A minibinder against an Acinetobacter apis diphosphokinase

The starting design was a 92-residue minibinder that rested mainly through its first helix and third strand on its target, 2-amino-4-hydroxy-6-hydroxymethyldihydropteridine diphosphokinase from Acinetobacter apis. Every structure and effect on binding described here was computed, not measured.

Target sequence: MIYALSLASNLEAEQHIGWAIEQLSSLGELTLSQFFDIPCRDGVGEGYINGACILKTKAYTKGQIITLLKDLEHQAGRVRPSHSVSLDIDLIAWQESETWQFNLKKMPLTFDVKLPLSEIMQHAELEIDQHEHMTYCIKPIIPMQHRV

Starting binder: MTARTVRQLLRGIGEPHALVTDRGRTALLYRLEETEKGPKLVAGNLFRVEDEEEAREIVEVMREEGVPVREVPPDDPEWQRLAAEFRRQSRR

Computed backbone of the complex, before any changes:
């Protein structure tokens, strides 16, 4: 199975995202995007450090991955509701028979997911359209441990 | 940013122009459209890349794609005006 995941944090992001990457790497072969400082899309709170990864594993079903991601968020001390997010990891898509299936609960995809995921995955759902809205300002920030 | 991502951002803007400053590390990708009240900023992306070599590589991709790129000092009046306008609009 091949899983496309998003990662985000606005609270001690380097620590929490770095830890999450280590945990995900233990589950299978991990391919990382670069990370980006992207303003909060609802205008509340500080901007997020956003990234994405592709996880290849034979050991975990989709349901097991969703459970594992929730466990990682809990271990990182995520408090809900809160504008401070230590760790947010979402299942965005998975590949079945060479076809990507997208998680309907995460649709439509937003710029903070599309930008990093487009570095490691090619799909029409990742097309970025900024024609009619001047709402995005980004500062690409790349964590040193995974810069390529 | 990878060249793929740069090209995707450029496509999203349409026919972009670029103003870059601080040795290429800060960039505004933008498109203006004429209106009855003059040119209006209708699409854009303001970003920063701290690594100077990566910044130069990104500018190279823009030029390869045919984007008009102007390098200006940080105190350039056009840069300051357009960047401020972009930030004001993006807070909506």
């Amino acid at each position: 199975m091949i899983y496309a995941l998003s990662l985000a944090s606005n609270l001690e992001a380097e620590q929490h995202i770095g830890w999450a990457i280590e945990q995900l790497s233990s589950l299978g072969e991990l391919t990382l995007s670069q990370f980006f400082d992207i303003p909060c899309r609802d205008g509340v709170g500080e901007g997020y450090i956003n990234g994405a990864c592709i996880l290849k594993t034979k050991a975990y079903t989709k349901g097991q991955i969703i459970t594992l991601l929730k466990d990682l968020e809990h271990q990182a001390g995520r408090v809900r509701p809160s504008h401070s997010v230590s760790l947010d990891i979402d299942l965005i898509a998975w590949q079945e028979s060479e076809t990507w299936q997208f998680n309907l609960k995460k649709m439509p995809l937003t710029f903070d997911v599309k930008l990093p995921l487009s570095e490691i995955m090619q799909h029409a759902e990742l097309e970025i359209d900024q024609h009619e809205h001047m709402t995005y300002c980004i500062k690409p920030i790349i964590p040193m441990q995974h810069r390529v | 940013m990878t060249a793929r991502t740069v090209r995707q951002l450029l496509r999203g803007i349409g026919e972009p122009h670029a103003l870059v400053t601080d040795r290429g590390r800060t960039a505004l990708l933008y498109r203006l459209e004429e209106t009855e009240k003059g040119p209006k900023l209708v699409a854009g992306n303001l970003f920063r890349v701290e690594d100077e070599e990566e910044a130069r590589e990104i500018v190279e991709v823009m030029r390869e794609e045919g984007v008009p790129v102007r390098e200006v000092p940080p105190d350039d009046p056009e840069w300051q005006r357009l960047a401020a306008e972009f930030r004001r609009q993006s807070r909506r």

The binder's M1 lay against target F36, while its first helix ran past target F111, L115, S118 and E119 to the loop around I128. Its third strand paired with the target strand at I138, and its third helix touched target M134 to C137. Each step made one mutation in the incumbent, the best design so far, and only improvements were carried forward.

The first step, F86V, shrank a third-helix ring that leaned on target M134, Y136 and C137. Computed binding was tighter, and the variant became the incumbent. The pose shifted: the valine and binder L41 met target H133, while binder L46 lost its hold on target C137 and I138. A smaller hydrophobic group may have let the binder settle more comfortably.

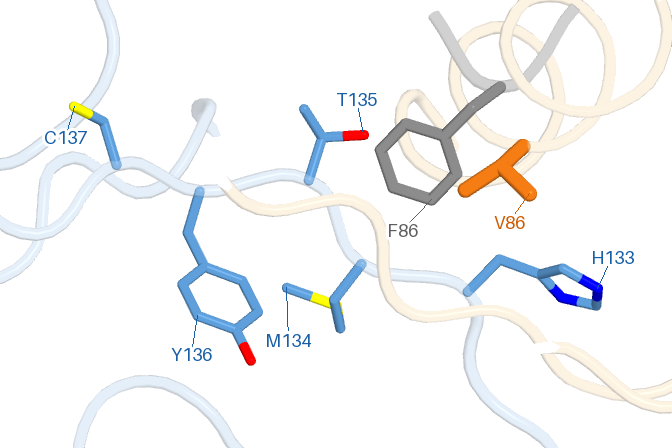
F86V beside target H133 to C137, with the old side chain gray, the new one orange and target residues blue. In every panel, a dashed line is a polar contact in that particular model; only those that persist from model to model count as bonds in the text.

Next, R31Y changed a second-strand arginine that had no lasting contact with the target. Predicted binding strength was far lower than the incumbent's, and no reliable pose emerged. The contacts do not explain this; the arginine may have mattered to the binder's own fold.

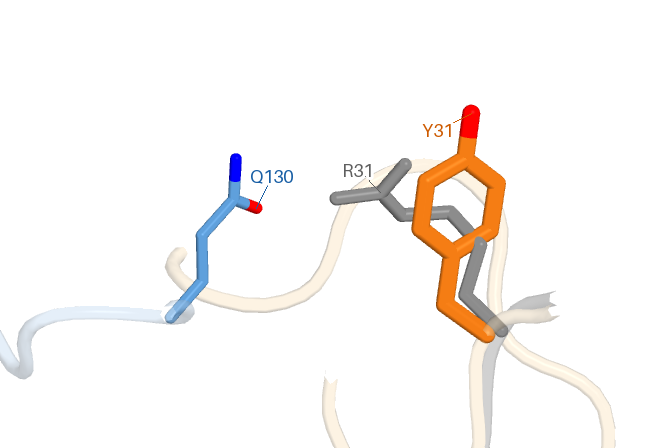
R31Y, overlaid on the earlier pose, near target Q130.

L9Y replaced a first-helix leucine nestled among target F111, L115 and I128. With this change, the binder was expected to bind much worse. It could not be placed with confidence, plausibly because that greasy patch had little room for a ring and no partner for a hydroxyl.

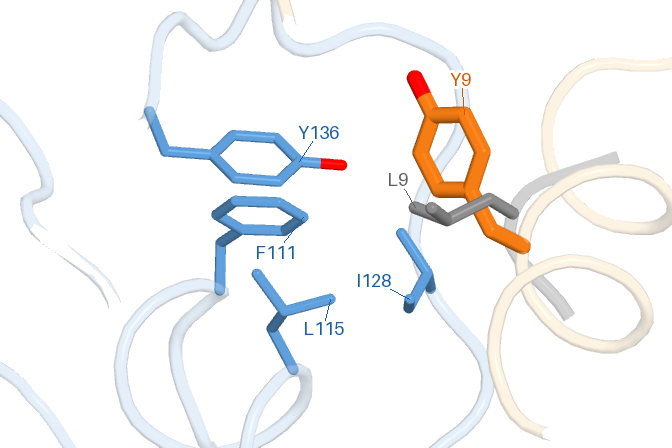
L9Y, overlaid on the earlier pose, with target F111, L115, I128 and Y136.

Q89F removed a third-helix glutamine that touched and hydrogen-bonded to target H133. With it in place, the modelled binder fell far short of the incumbent. Its pose was uncertain. Phenylalanine cannot supply the amide's hydrogen bond, which may have been part of the cost.

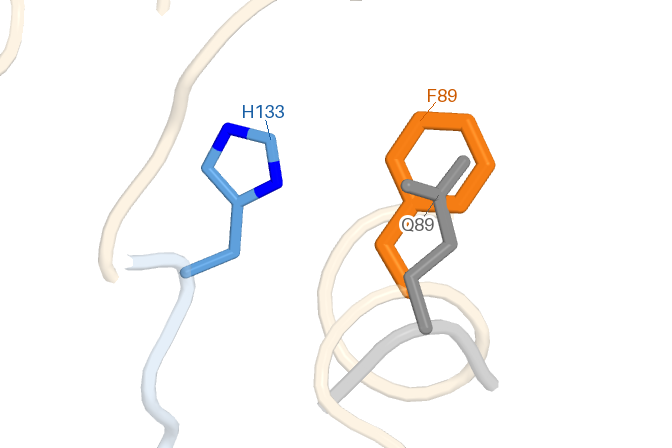
Q89F next to target H133.

R48I altered a third-strand residue whose backbone paired with target Y136 and I138. Modelled in complex, the variant seemed a much weaker binder. It kept the bond to I138 but not Y136, and binder Q8 and N45 lost hydrogen bonds to the target too. A short, branched side chain perhaps disturbed how the paired strands sat.

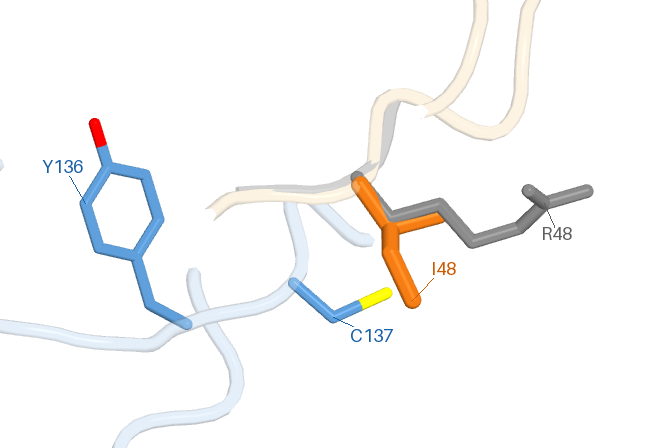
R48I with target Y136 and C137.

G12R put a long side chain on a first-helix glycine whose backbone bonded to that of target Q130. The calculation gave far weaker binding, with no trustworthy pose. Such a close approach between main chains probably left no space for arginine.

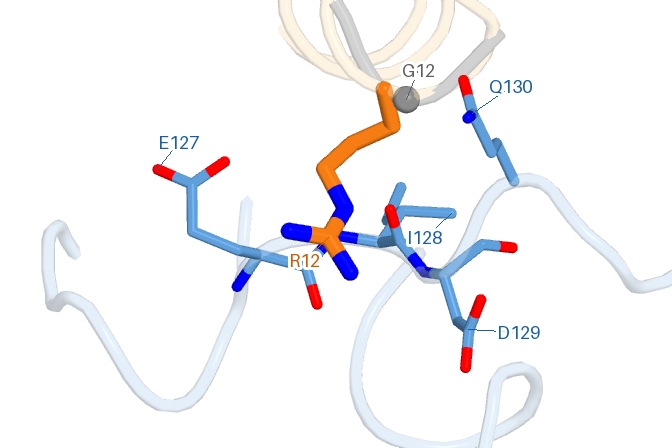
G12R, overlaid on the earlier pose, beside target E127 to Q130.

Q8N shortened a first-helix amide that hydrogen-bonded to target S118 and the backbone of L126. Predicted affinity rose above the incumbent's, and the mutation joined F86V. Asparagine kept those bonds, added a bond to the backbone of target I128 and nestled against that residue, while binder T5 reached target L115 and binder R92 reached target P39. The shorter reach likely drew the helix closer.

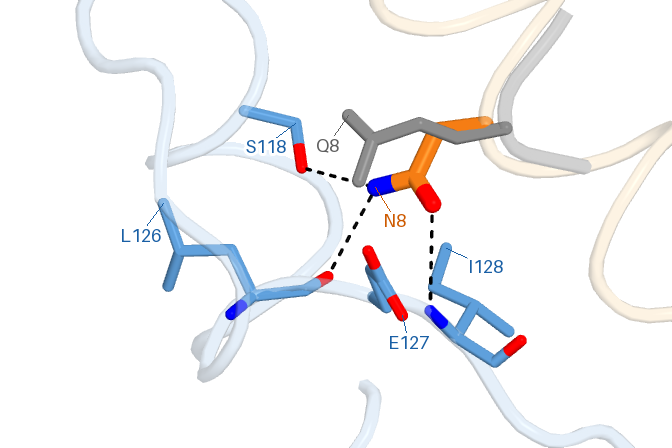
Q8N among target S118, L126, E127 and I128.

E54Y replaced a second-helix glutamate hydrogen-bonded to target Q34. The prediction was that this binder would bind far worse. Tyrosine lay against target Q34 and I138 and bonded to E119, but binder M1 lost its bond to Q34 and binder T2 let go of E119. The ring seems to have gained its contacts at the expense of the binder's N-terminus.

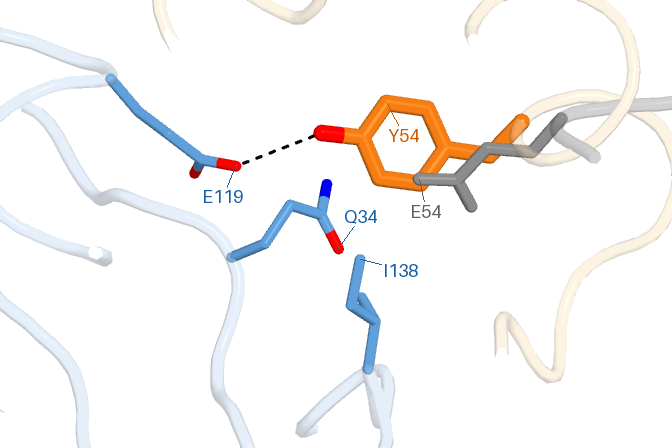
E54Y with target Q34, E119 and I138.

E50K reversed the charge of a loop residue that formed a salt bridge with target K139. With lysine there, the binder was predicted to trail the incumbent badly. The new side chain found no stable partner, and although binder R11 gained a salt bridge to target E127, binder T2, N8 and G12 lost hydrogen bonds. Repulsion from K139 may have nudged the whole binder.

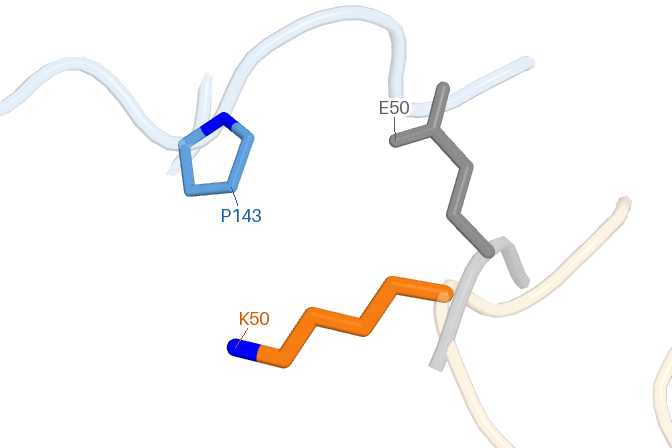
E50K near target P143, with the old binder overlaid on the new pose.

R4L exchanged a first-helix arginine that hydrogen-bonded to the backbone of target E119. In the modelled complex, this looked a much weaker binder. Leucine touched target Q122 instead, while binder M1 left target F36 and binder N8 lost its bond to target I128. The arginine had probably pinned the start of the helix in a way a hydrocarbon could not.

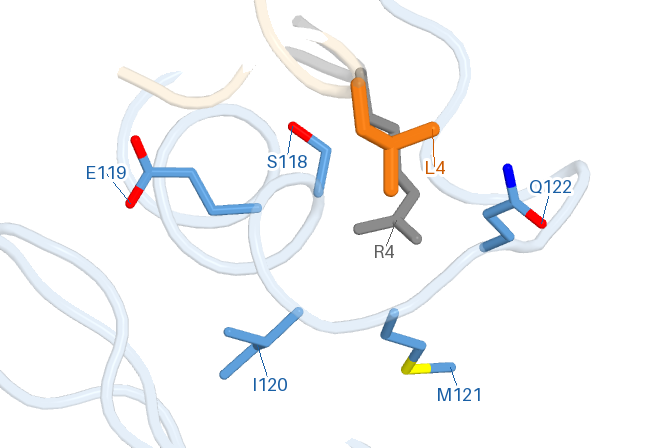
R4L beside target S118 to Q122.

R92W changed the binder's C-terminal residue, which touched target P39 and C40 and bonded to the P39 backbone. Binding was computed to be weaker. Tryptophan moved onto target I38, F111, D112 and M134, but that largely hydrophobic contact apparently did not repay what the arginine had provided.

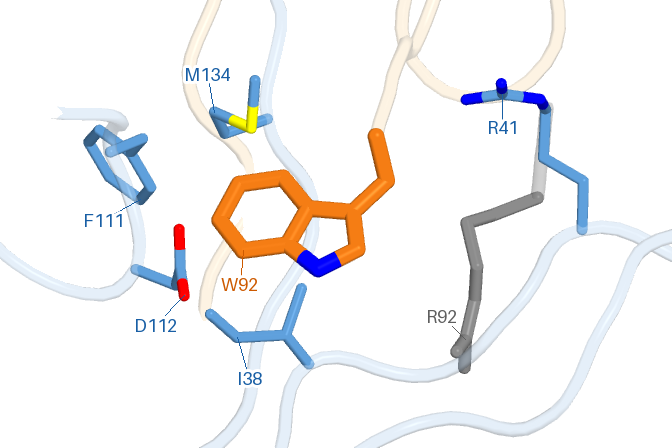
R92W with target I38, R41, F111, D112 and M134, the old binder overlaid on the new pose.

F47I replaced a third-strand ring that by then rested on target Y136. Predicted binding strength was higher than the incumbent's, so it was kept alongside F86V and Q8N. Isoleucine only grazed target I138, and binder R92 no longer leaned on target P39, so the contacts offer no clear explanation. A beta-branched residue may simply have suited the strand here.

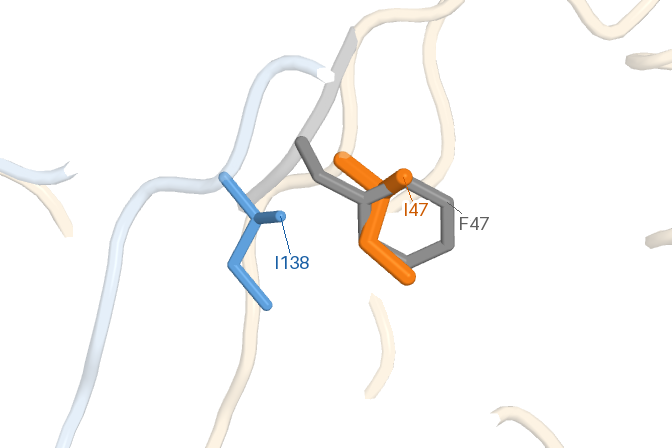
F47I near target I138, with the old binder overlaid on the new pose.

V86D put a carboxylate on the third helix, where the valine's backbone now bonded to target T135. This binder was expected to bind far worse, and its placement was unresolved. Since valine had improved on phenylalanine, the position seemed to prefer a side chain both small and nonpolar; a charge is costly to shield from water.

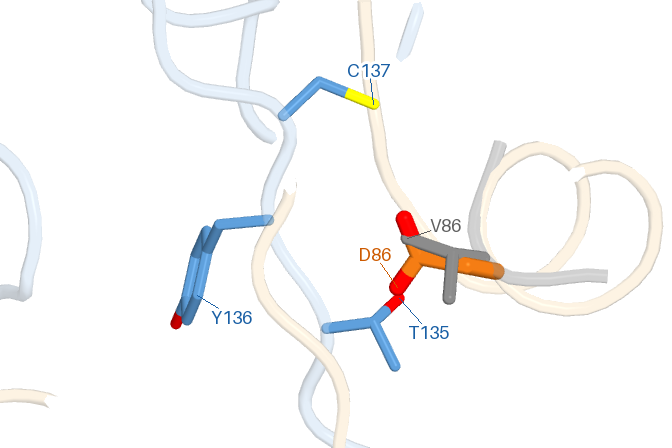
V86D, overlaid on the earlier pose, with target T135, Y136 and C137.

R48Q changed the third-strand arginine, now backbone-paired with target I138 and lying along K139. With glutamine in place, the modelled binder underperformed the incumbent. That pairing survived, but the K139 contact went, as did backbone bonds from binder G12 and G44 to target Q130 and M134, respectively. Taken with R48I, this suggested that arginine's length or charge helped seat the strand.

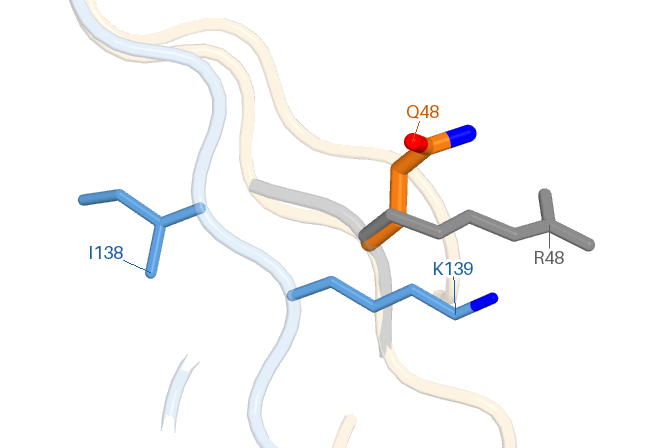
R48Q beside target I138 and K139.

S90F enlarged a third-helix serine whose backbone bonded to target T135. Modelled with the target, the variant appeared a far weaker binder. The ring reached target M134 and Y136, but the backbone bond disappeared, perhaps because the added bulk held the helix away.

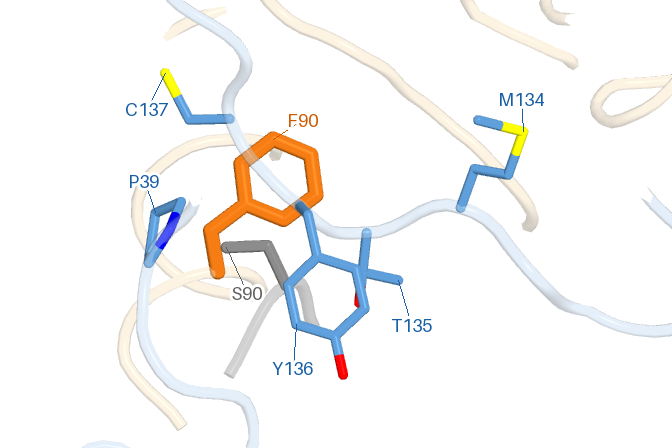
S90F with target P39 and M134 to C137.

N8R lengthened the asparagine that bonded to target S118 and the backbones of L126 and I128. Computed binding was much weaker. Arginine spread along the loop and formed a salt bridge with target E127, yet gave up the I128 bond, and binder G12 lost its bond to target Q130. With asparagine also ahead of glutamine, a short reach seemed to matter more than added contact.

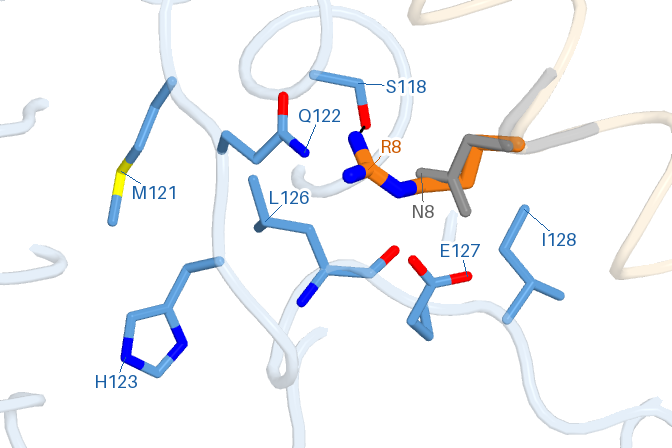
N8R among target S118, L126, E127 and I128.

M1A trimmed the methionine that lay against target F36 and P140 and bonded through its backbone to Q34. Predicted affinity dropped far below the incumbent's, and no dependable pose was found. Alanine could in principle keep the backbone bond, so the long hydrophobic side chain was probably the anchor.

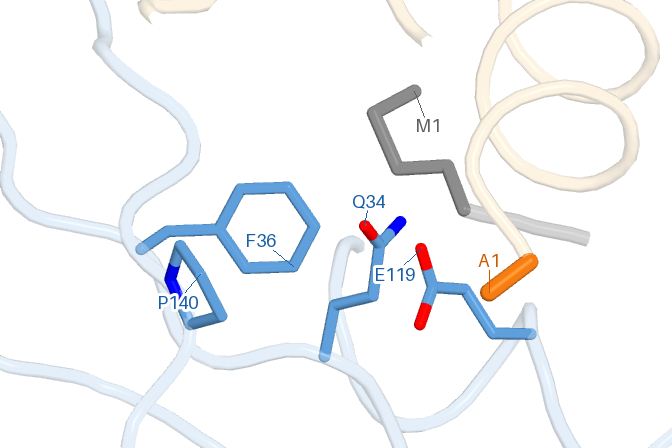
M1A with target Q34, F36, E119 and P140.

N45F replaced a third-strand asparagine that only brushed target F111, Q130 and Y136. The resulting binder was predicted to bind worse. The ring settled against target F111, Y136 and I138, but binder G12 lost its backbone bond to target Q130. Filling this space may have levered the first helix off the loop.

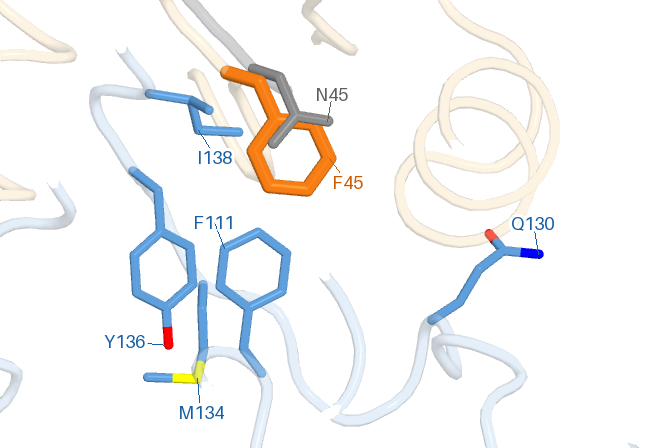
N45F among target F111, Q130, M134, Y136 and I138.

The best design overall carried F86V, Q8N and F47I. It was predicted to bind far better than the starting design, with a confidently modelled interface.

Final binder: MTARTVRNLLRGIGEPHALVTDRGRTALLYRLEETEKGPKLVAGNLIRVEDEEEAREIVEVMREEGVPVREVPPDDPEWQRLAAEVRRQSRR

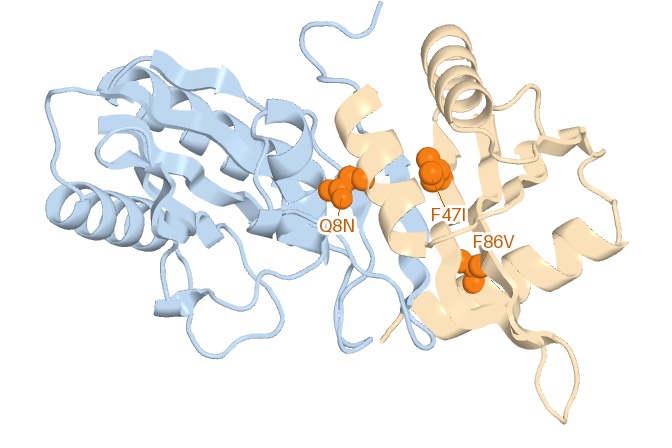
The whole final complex, with the target pale blue, the binder pale orange and the side chains changed by F86V, Q8N and F47I as orange spheres.

The predictions favored a binder that kept its backbone close to this target, with binder V42, G44, L46 and R48 pairing along target H133 to I138. At the binder's N-terminal end they favored a long hydrophobic M1 against target F36 and P140, a hydrogen-bonding R4 by target E119, a short amide at position 8 for target S118 and the nearby loop backbone, leucine at 9 for target F111 and L115, and glycine at 12 against target Q130. Elsewhere in the binder they preferred modest branched hydrophobics at 47 and 86, arginine at 31, 48 and 92, glutamate at 50 and 54 toward target K139 and Q34, and polar residues at 45, 89 and 90.

They disfavored every aromatic ring introduced, a negative charge at binder position 86 and a positive one at 50. Extra side-chain contact often came with lost hydrogen bonds to backbone and weaker predicted binding, so a new contact was best judged by what it displaced.